Researcher: How does this nanobody sit on its target, a DUF35 domain-containing protein from Mycobacteriaceae?

Starting design: AVQLQASGGGFVQPGGSLRLSCAASGFTSPFEFMNWFRQAPGKEREFVSEILIHFGETYYADSVKGRFTISRDNSKNTVYLQMNSLRAEDTATYYCAKEVGRFPFLPGEIFWGQGTQVTVSS

Target: MTAPDRPTIDADGQAWWSATQDRRLLVNACRSCGRKSLYARPFCPHCWAEDVELAPATGRARLYTWSVIHHNAAPFDTRTPYVLAMVDLEEGPRLMTVVENCRVEDLRADMQLVIAFRDDEDGFVVPVFRPAAD

A model of the two together, with the target as the first chain:
Amino acid sequence: MTAPDRPTIDADGQAWWSATQDRRLLVNACRSCGRKSLYARPFCPHCWAEDVELAPATGRARLYTWSVIHHNAAPFDTRTPYVLAMVDLEEGPRLMTVVENCRVEDLRADMQLVIAFRDDEDGFVVPVFRPAAD
Amino acid sequence: AVQLQASGGGFVQPGGSLRLSCAASGFTSPFEFMNWFRQAPGKEREFVSEILIHFGETYYADSVKGRFTISRDNSKNTVYLQMNSLRAEDTATYYCAKEVGRFPFLPGEIFWGQGTQVTVSS
Repeated sequence: MTAPDRPTIDADGQAWWSATQDRRLLVNACRSCGRKSLYARPFCPHCWAEDVELAPATGRARLYTWSVIHHNAAPFDTRTPYVLAMVDLEEGPRLMTVVENCRVEDLRADMQLVIAFRDDEDGFVVPVFRPAAD
Repeated sequence: AVQLQASGGGFVQPGGSLRLSCAASGFTSPFEFMNWFRQAPGKEREFVSEILIHFGETYYADSVKGRFTISRDNSKNTVYLQMNSLRAEDTATYYCAKEVGRFPFLPGEIFWGQGTQVTVSS
């Protein structure tokens, strides 16, 4: 039985989410143009080559922008308030994620972040980002 | 249920312009992406443009960068695709799509609209 606020996983996303449960971050790497994307599709969104593969990412990122979310629509409220953010992965892709373990007043553009894997109450592993040690 | 209505297609000469619209209804969350895709006869459906509704970030396929602009009007729950400097190879059925995921790192469910035909020919 899955929690009601967990993602519905389709065939394209299954490998990505399986890696997340093993505490690994994957990106979609195009073998033709070398560009990276998070979007787990059988083709490169930049050059259309069908020669793409999932490849490990470092989990390092920089904070691009953020918004503090105080309310979510039911039933998909997970934990409010939270910091919804866009972050730039070291590999290039910009992602939407959550930033944790940082006071709102300490958030700064371009601050360094690292992925963390949070265990939720049902044992599901949720990828989030946290400030990197300076 | 999410419903999408794409419109604005038509016939245009090379170098001309069109503006497509996609009105959405149904569920709204900060995790939404709106997309444009296109499909020419006998070819695979291809990505054209994407906008993240909450933050306003935009993305474009290389083949349309500098010519196409995606935008949103949140008061109308509508996105637009302004297509300038149109070329014969832009001829296709254009589809809008909404991707609604759950945070973070969303592969989410994709909802497709009906297509609108764009024909670029002299």

Modeller: Numbering sequentially along each chain, the binder's F55 in CDR2 lies across target strands carrying W66, L84, M86 and M96, with CDR1's F31 nearby. CDR3 sets F105 among target W16, L38, L95, P127 and F129. Binder E57 and D62 form salt bridges with target R94 and R35, respectively. All structures and binding effects here are computed, without experimental testing.

Researcher: What does F to R at position 103 do to the interaction?

Modeller: It is predicted to loosen it. In CDR3, F103 rests against target V98, whereas the mutant cannot be placed reliably, leaving the cause unclear. The start remains the working design.

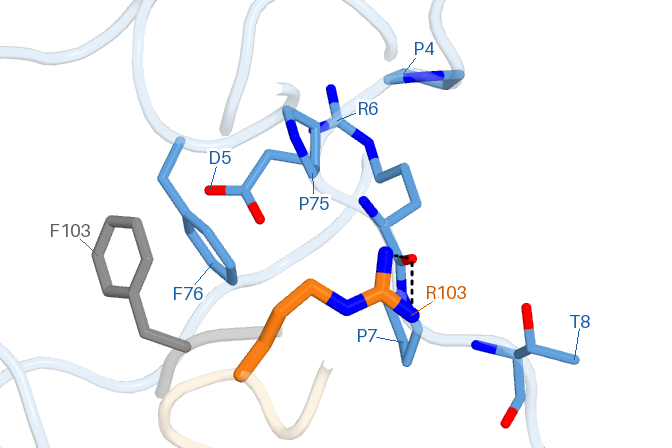
F to R at position 103, with the old side chain gray, the new one orange, and target residues including D5 and F76 blue. Here and below, any dashes link polar atoms that lie close in one sampled model; the text counts only contacts that most of the models share.

Researcher: Is binding intact with F to L at position 27, F to Y at 55, F to M at 105 and G to P at 108?

Modeller: No, predicted binding is impaired. The original phenylalanines meet target F76, the strands around L84 and the patch around L95, respectively. With no dependable pose for the mutant, no single mutation can be blamed.

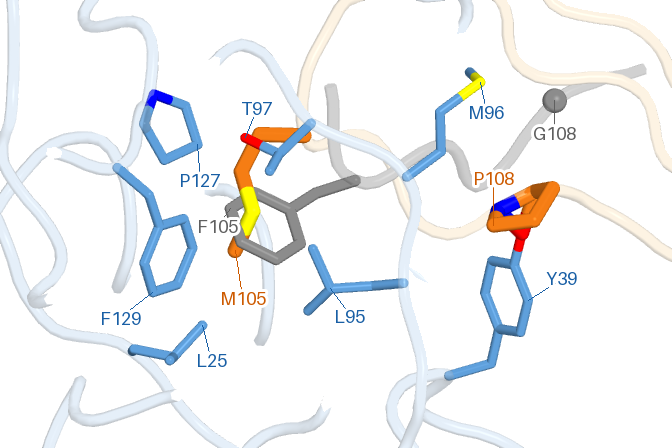
F to M at position 105 and G to P at 108, with target Y39, L95 and F129.

Researcher: How does F to Y at position 103 fare?

Modeller: It fares better in the predictions and becomes the working design. The pose shifts, and the ring trades target V98 for V126 while hydrogen bonding to D120. Tyrosine's hydroxyl probably suits this acidic edge. Binder E99 also gains a salt bridge to target R41.

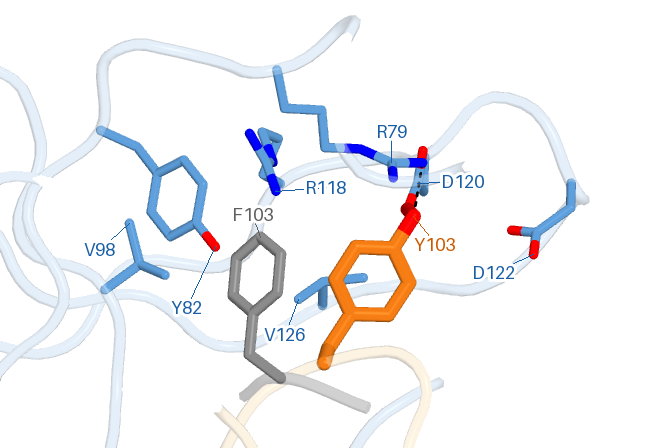
F to Y at position 103, with target V98, D120 and V126.

Researcher: What happens with L to I at position 52 and Y to R at 103?

Modeller: The modelled interaction loosens. In the working design, L52 touches target M86 and Y103 bonds to target D120. The mutant's placement is uncertain, so I cannot say what replaces those contacts.

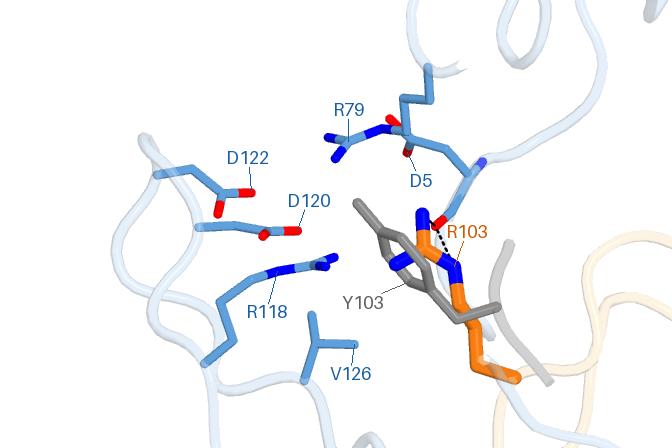
Y to R at position 103, with target D120, D122 and V126.

Researcher: Does binding survive F to L at position 33, H to F at 54, R to N at 102 and F to L at 111?

Modeller: It is predicted to suffer, and no clear pose emerges. Binder F33 had touched target Y39 and M96, while F111 had no steady partner. Phenylalanine cannot reproduce H54's hydrogen bond to target S67, nor asparagine R102's salt bridge to target D122. Either loss might contribute.

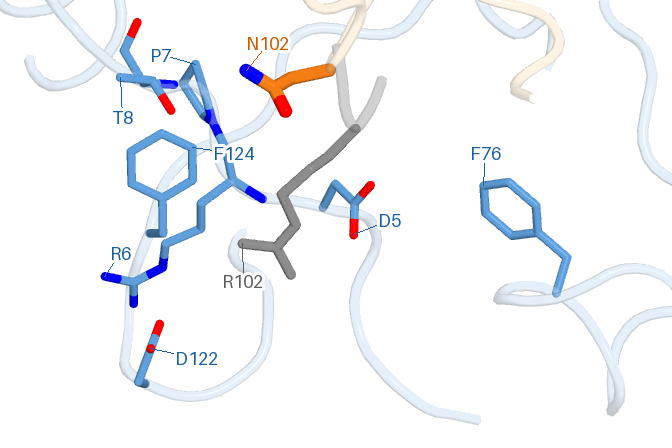
R to N at position 102, with target D5, D122 and F124.

Researcher: How does Y to L at position 103 compare?

Modeller: It fares worse computationally, without a trustworthy pose. Leucine lacks both the ring that meets target V126 and the hydroxyl that reaches D120, which may explain the decline.

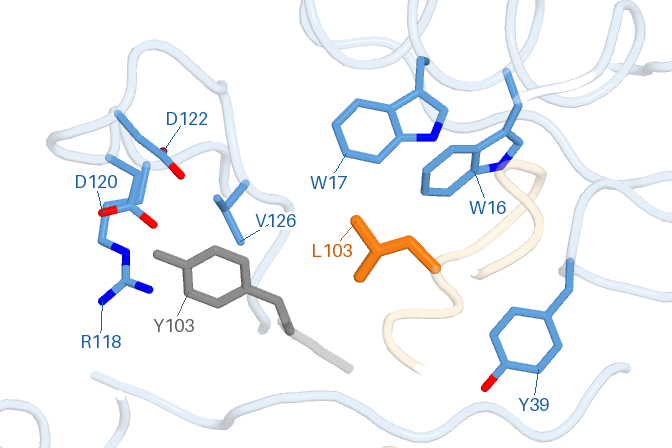
Y to L at position 103, laid onto the earlier design's pose, with target D120 and V126.

Researcher: What do L to V at position 52 and F to I at 105 do?

Modeller: They tighten the predicted interaction, and both carry forward. V52 keeps the contact with target M86. I105 gives up target V126, retains T97 and P127, and adds L38, L95, F129 and a backbone hydrogen bond with M96. The loop may seat more closely, though the credit belongs to the pair.

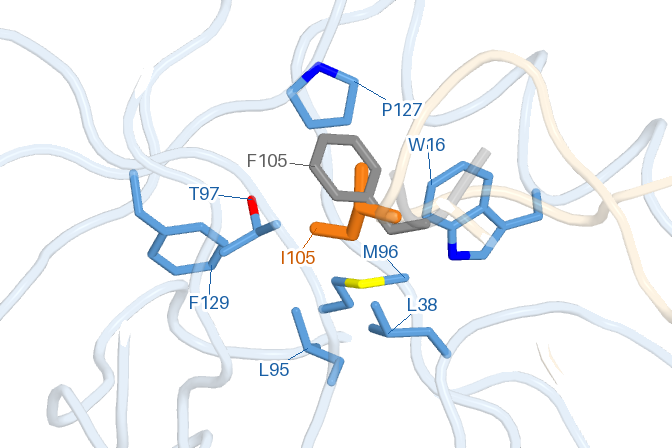
F to I at position 105, with target L38, L95, M96 and F129.

Researcher: Does F to R at position 31 leave binding intact?

Modeller: No, it impairs modelled binding. F31 nestles among target F76, Y82, L84 and M96, but arginine keeps only M96, and binder P30 also loses target F76. A flexible, charged side chain seems poorly suited to this largely nonpolar patch.

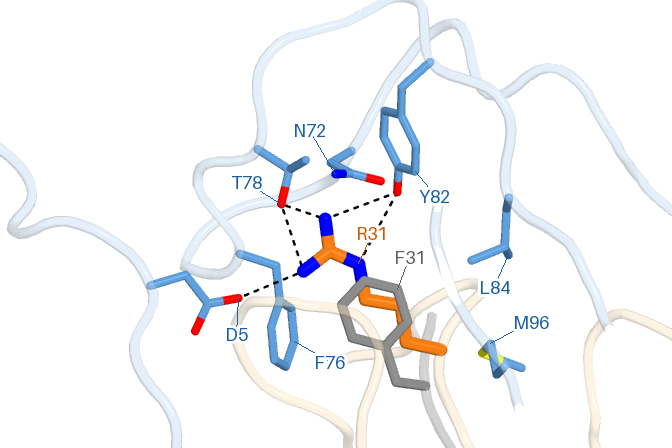
F to R at position 31, with target F76, Y82, L84 and M96.

Researcher: How does G to K at position 101 fare?

Modeller: Better, by prediction, so it joins the working design. Glycine only grazes target F76, whereas lysine hydrogen bonds to target Y39. That bond may outweigh losses elsewhere: binder F27 and P30 leave target F76, and binder E99 loses its salt bridge.

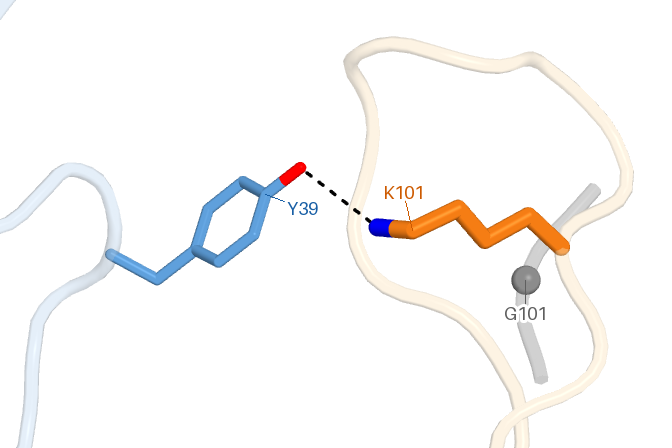
G to K at position 101, with target Y39.

Researcher: What does F to L at position 55 do to the interaction?

Modeller: It is expected to loosen it. Leucine stays on the same target strands but misses T65 and M96, and neighbouring binder H54 loses its hydrogen bond to target S67. Although CDR1 gains some packing, the broad, flat ring apparently serves this surface better.

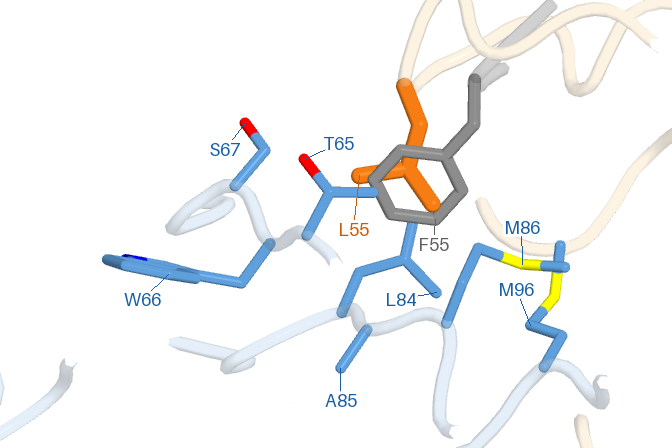
F to L at position 55, with target T65, S67 and M96.

Researcher: Does Y to L at position 59 preserve binding?

Modeller: Yes, predicted binding is essentially untouched. This CDR2 residue goes from brushing target M86 and R94 to brushing P45 and H46, suggesting a peripheral role. The working design keeps tyrosine.

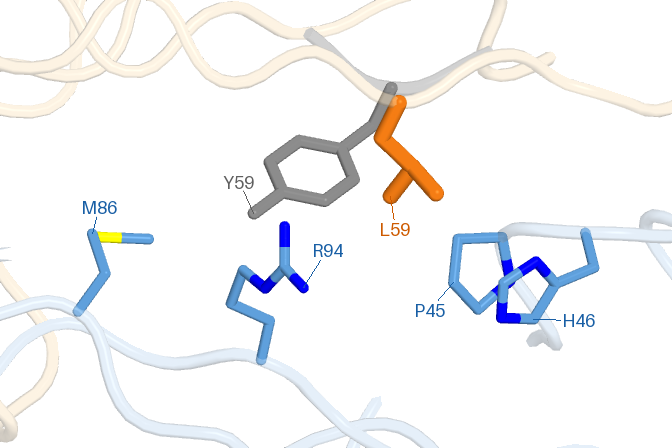
Y to L at position 59, with target P45, H46, M86 and R94.

Researcher: How does Y to R at position 103 fare on the present working design?

Modeller: About equally in the predictions, so tyrosine stays. Hydrogen bonds to target D120 and D122 become salt bridges, and packing on V126 persists while that on F124 goes. Given arginine's earlier results, its fit probably depends on the surrounding binder sequence.

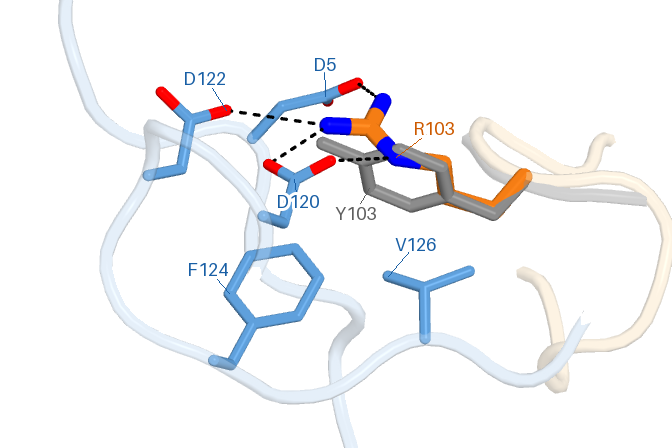
Y to R at position 103, with target D120, D122, F124 and V126.

Researcher: What comes of combining F to W at position 31, F to V at 33, Y to L at 59 and Y to R at 103?

Modeller: The computed interaction tightens, making this the working design. W31 keeps target F76 and Y82 and exchanges L84 for M96, which the smaller V33 now scarcely reaches. L59 stays peripheral. R103 pairs with target D120 and D122 despite the nearby positive charges of R79 and R118. Binder L106 also gains a backbone hydrogen bond to target Y39. Since the mutations at 59 and 103 were each neutral alone, the CDR1 pair may matter, but nothing isolates it.

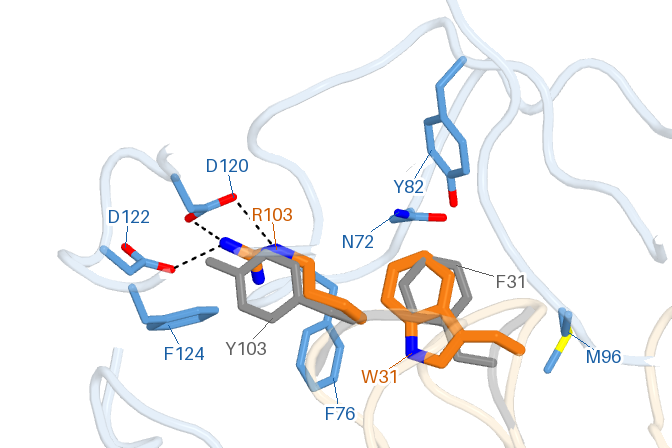
Y to R at position 103 and F to W at 31, with target F76, Y82, D120 and D122.

Researcher: Is binding intact after W to F at position 31 and I to F at 105?

Modeller: Yes, it is predicted to be much the same, and neither mutation is kept. F31 swaps target M96 for L84. F105 adds target W16, L25, L38 and F129, while binder F55 loses target M96. The broader packing brings no evident net benefit.

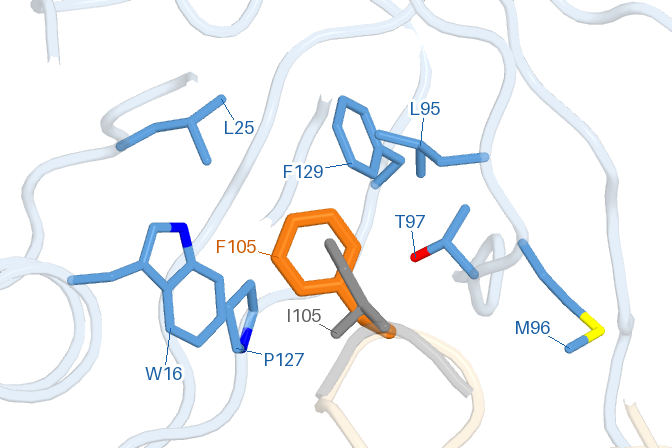
I to F at position 105, with target W16, L25, L95 and F129.

Researcher: How does a mutant fare with T to F at position 28, W to T at 31, R to I at 102 and I to Y at 105?

Modeller: It is predicted to fare worse. F28 finds no lasting partner, T31 loses target F76 and Y82, and I102 moves from target D5 to F76. Y105 hydrogen bonds to target R118 but forfeits the backbone bonds with Y39 and M96. Lost aromatic packing and a displaced CDR3 are both plausible causes.

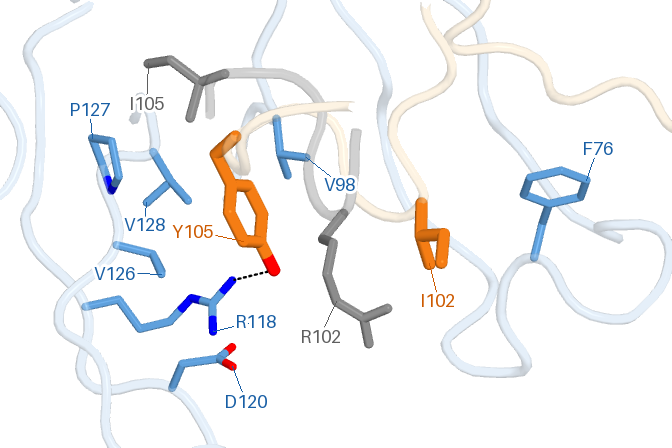
I to Y at position 105 and R to I at 102, with target F76, R118 and V126.

Researcher: What is the effect of W to I at position 31, V to M at 33, H to N at 54 and R to G at 103?

Modeller: The predicted interaction loosens greatly, with no reliable placement. V33 contributed little contact, but the mutant also replaces the ring against target F76 and Y82, the histidine bonded to S67, and the charge paired with D120 and D122. Their separate effects are unknown.

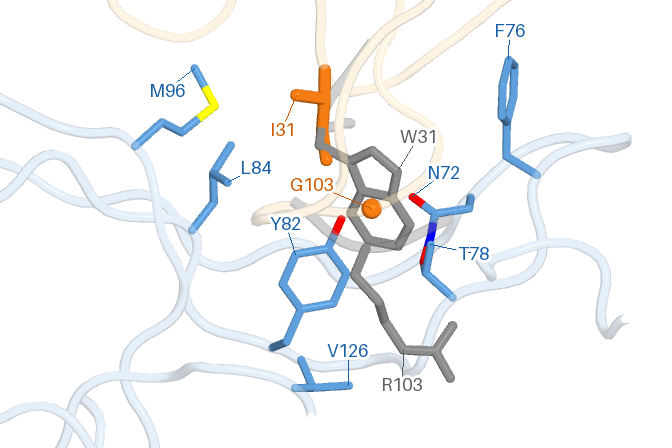
W to I at position 31 and R to G at 103, with target F76, Y82 and V126.

Researcher: Do L to G at position 59 and G to L at 108 leave binding intact?

Modeller: No, they severely impair predicted binding. Neither position makes much contact before or after. Yet binder W31 shifts from target F76 to T97 and V98, and binder D62 and K101 lose their hydrogen bonds to target H46 and Y39. Adding and removing glycine may alter the backbone's shape, though that is an inference.

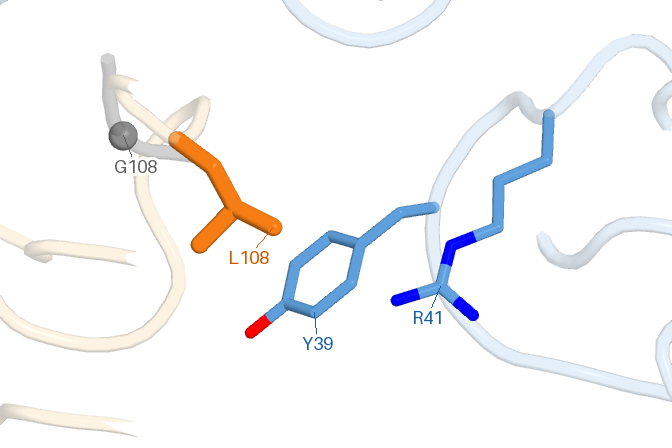
G to L at position 108, with target Y39 and R41.

Researcher: Which design comes out best overall?

Modeller: The working design carrying W31, V33, V52, L59, K101, R103 and I105. It is predicted to bind far better than the start, with a confidently modelled interface.

Its sequence: AVQLQASGGGFVQPGGSLRLSCAASGFTSPWEVMNWFRQAPGKEREFVSEIVIHFGETLYADSVKGRFTISRDNSKNTVYLQMNSLRAEDTATYYCAKEVKRRPILPGEIFWGQGTQVTVSS

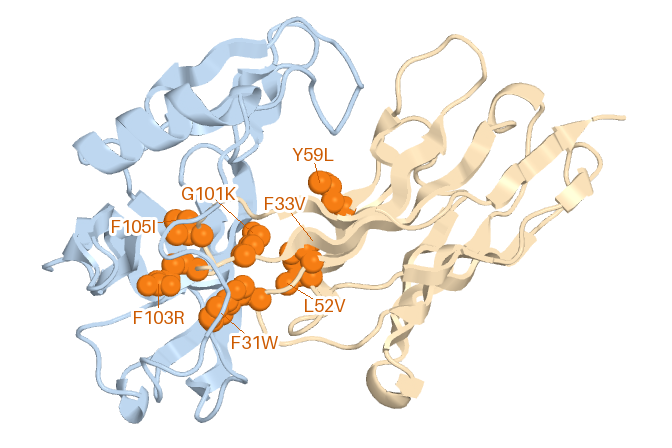
The whole final complex, with the target pale blue, the binder pale orange and side chains that differ from the start as orange spheres.

Researcher: What does this target want from a binder?

Modeller: The predictions favor a hydrophobic centre with polar partners around it. Binder position 55 suits phenylalanine across the target's strands, and 31 suits an aromatic ring against target F76 and Y82. At 105, isoleucine or phenylalanine fits beside target L95 and P127, with the backbone bonded to M96.

Around that centre, they favor lysine at 101 for target Y39, and tyrosine at 103 for target D120 and D122, or arginine where the surrounding sequence allows. The best design also retains H54, E57 and D62, facing target S67, R94 and R35, though none was varied alone.

They disfavor arginine at 31 and leucine at 55 or 103. Combined mutations also suggest caution with small side chains at 31, tyrosine at 105, and adding or removing glycine, even where a residue hardly meets the target.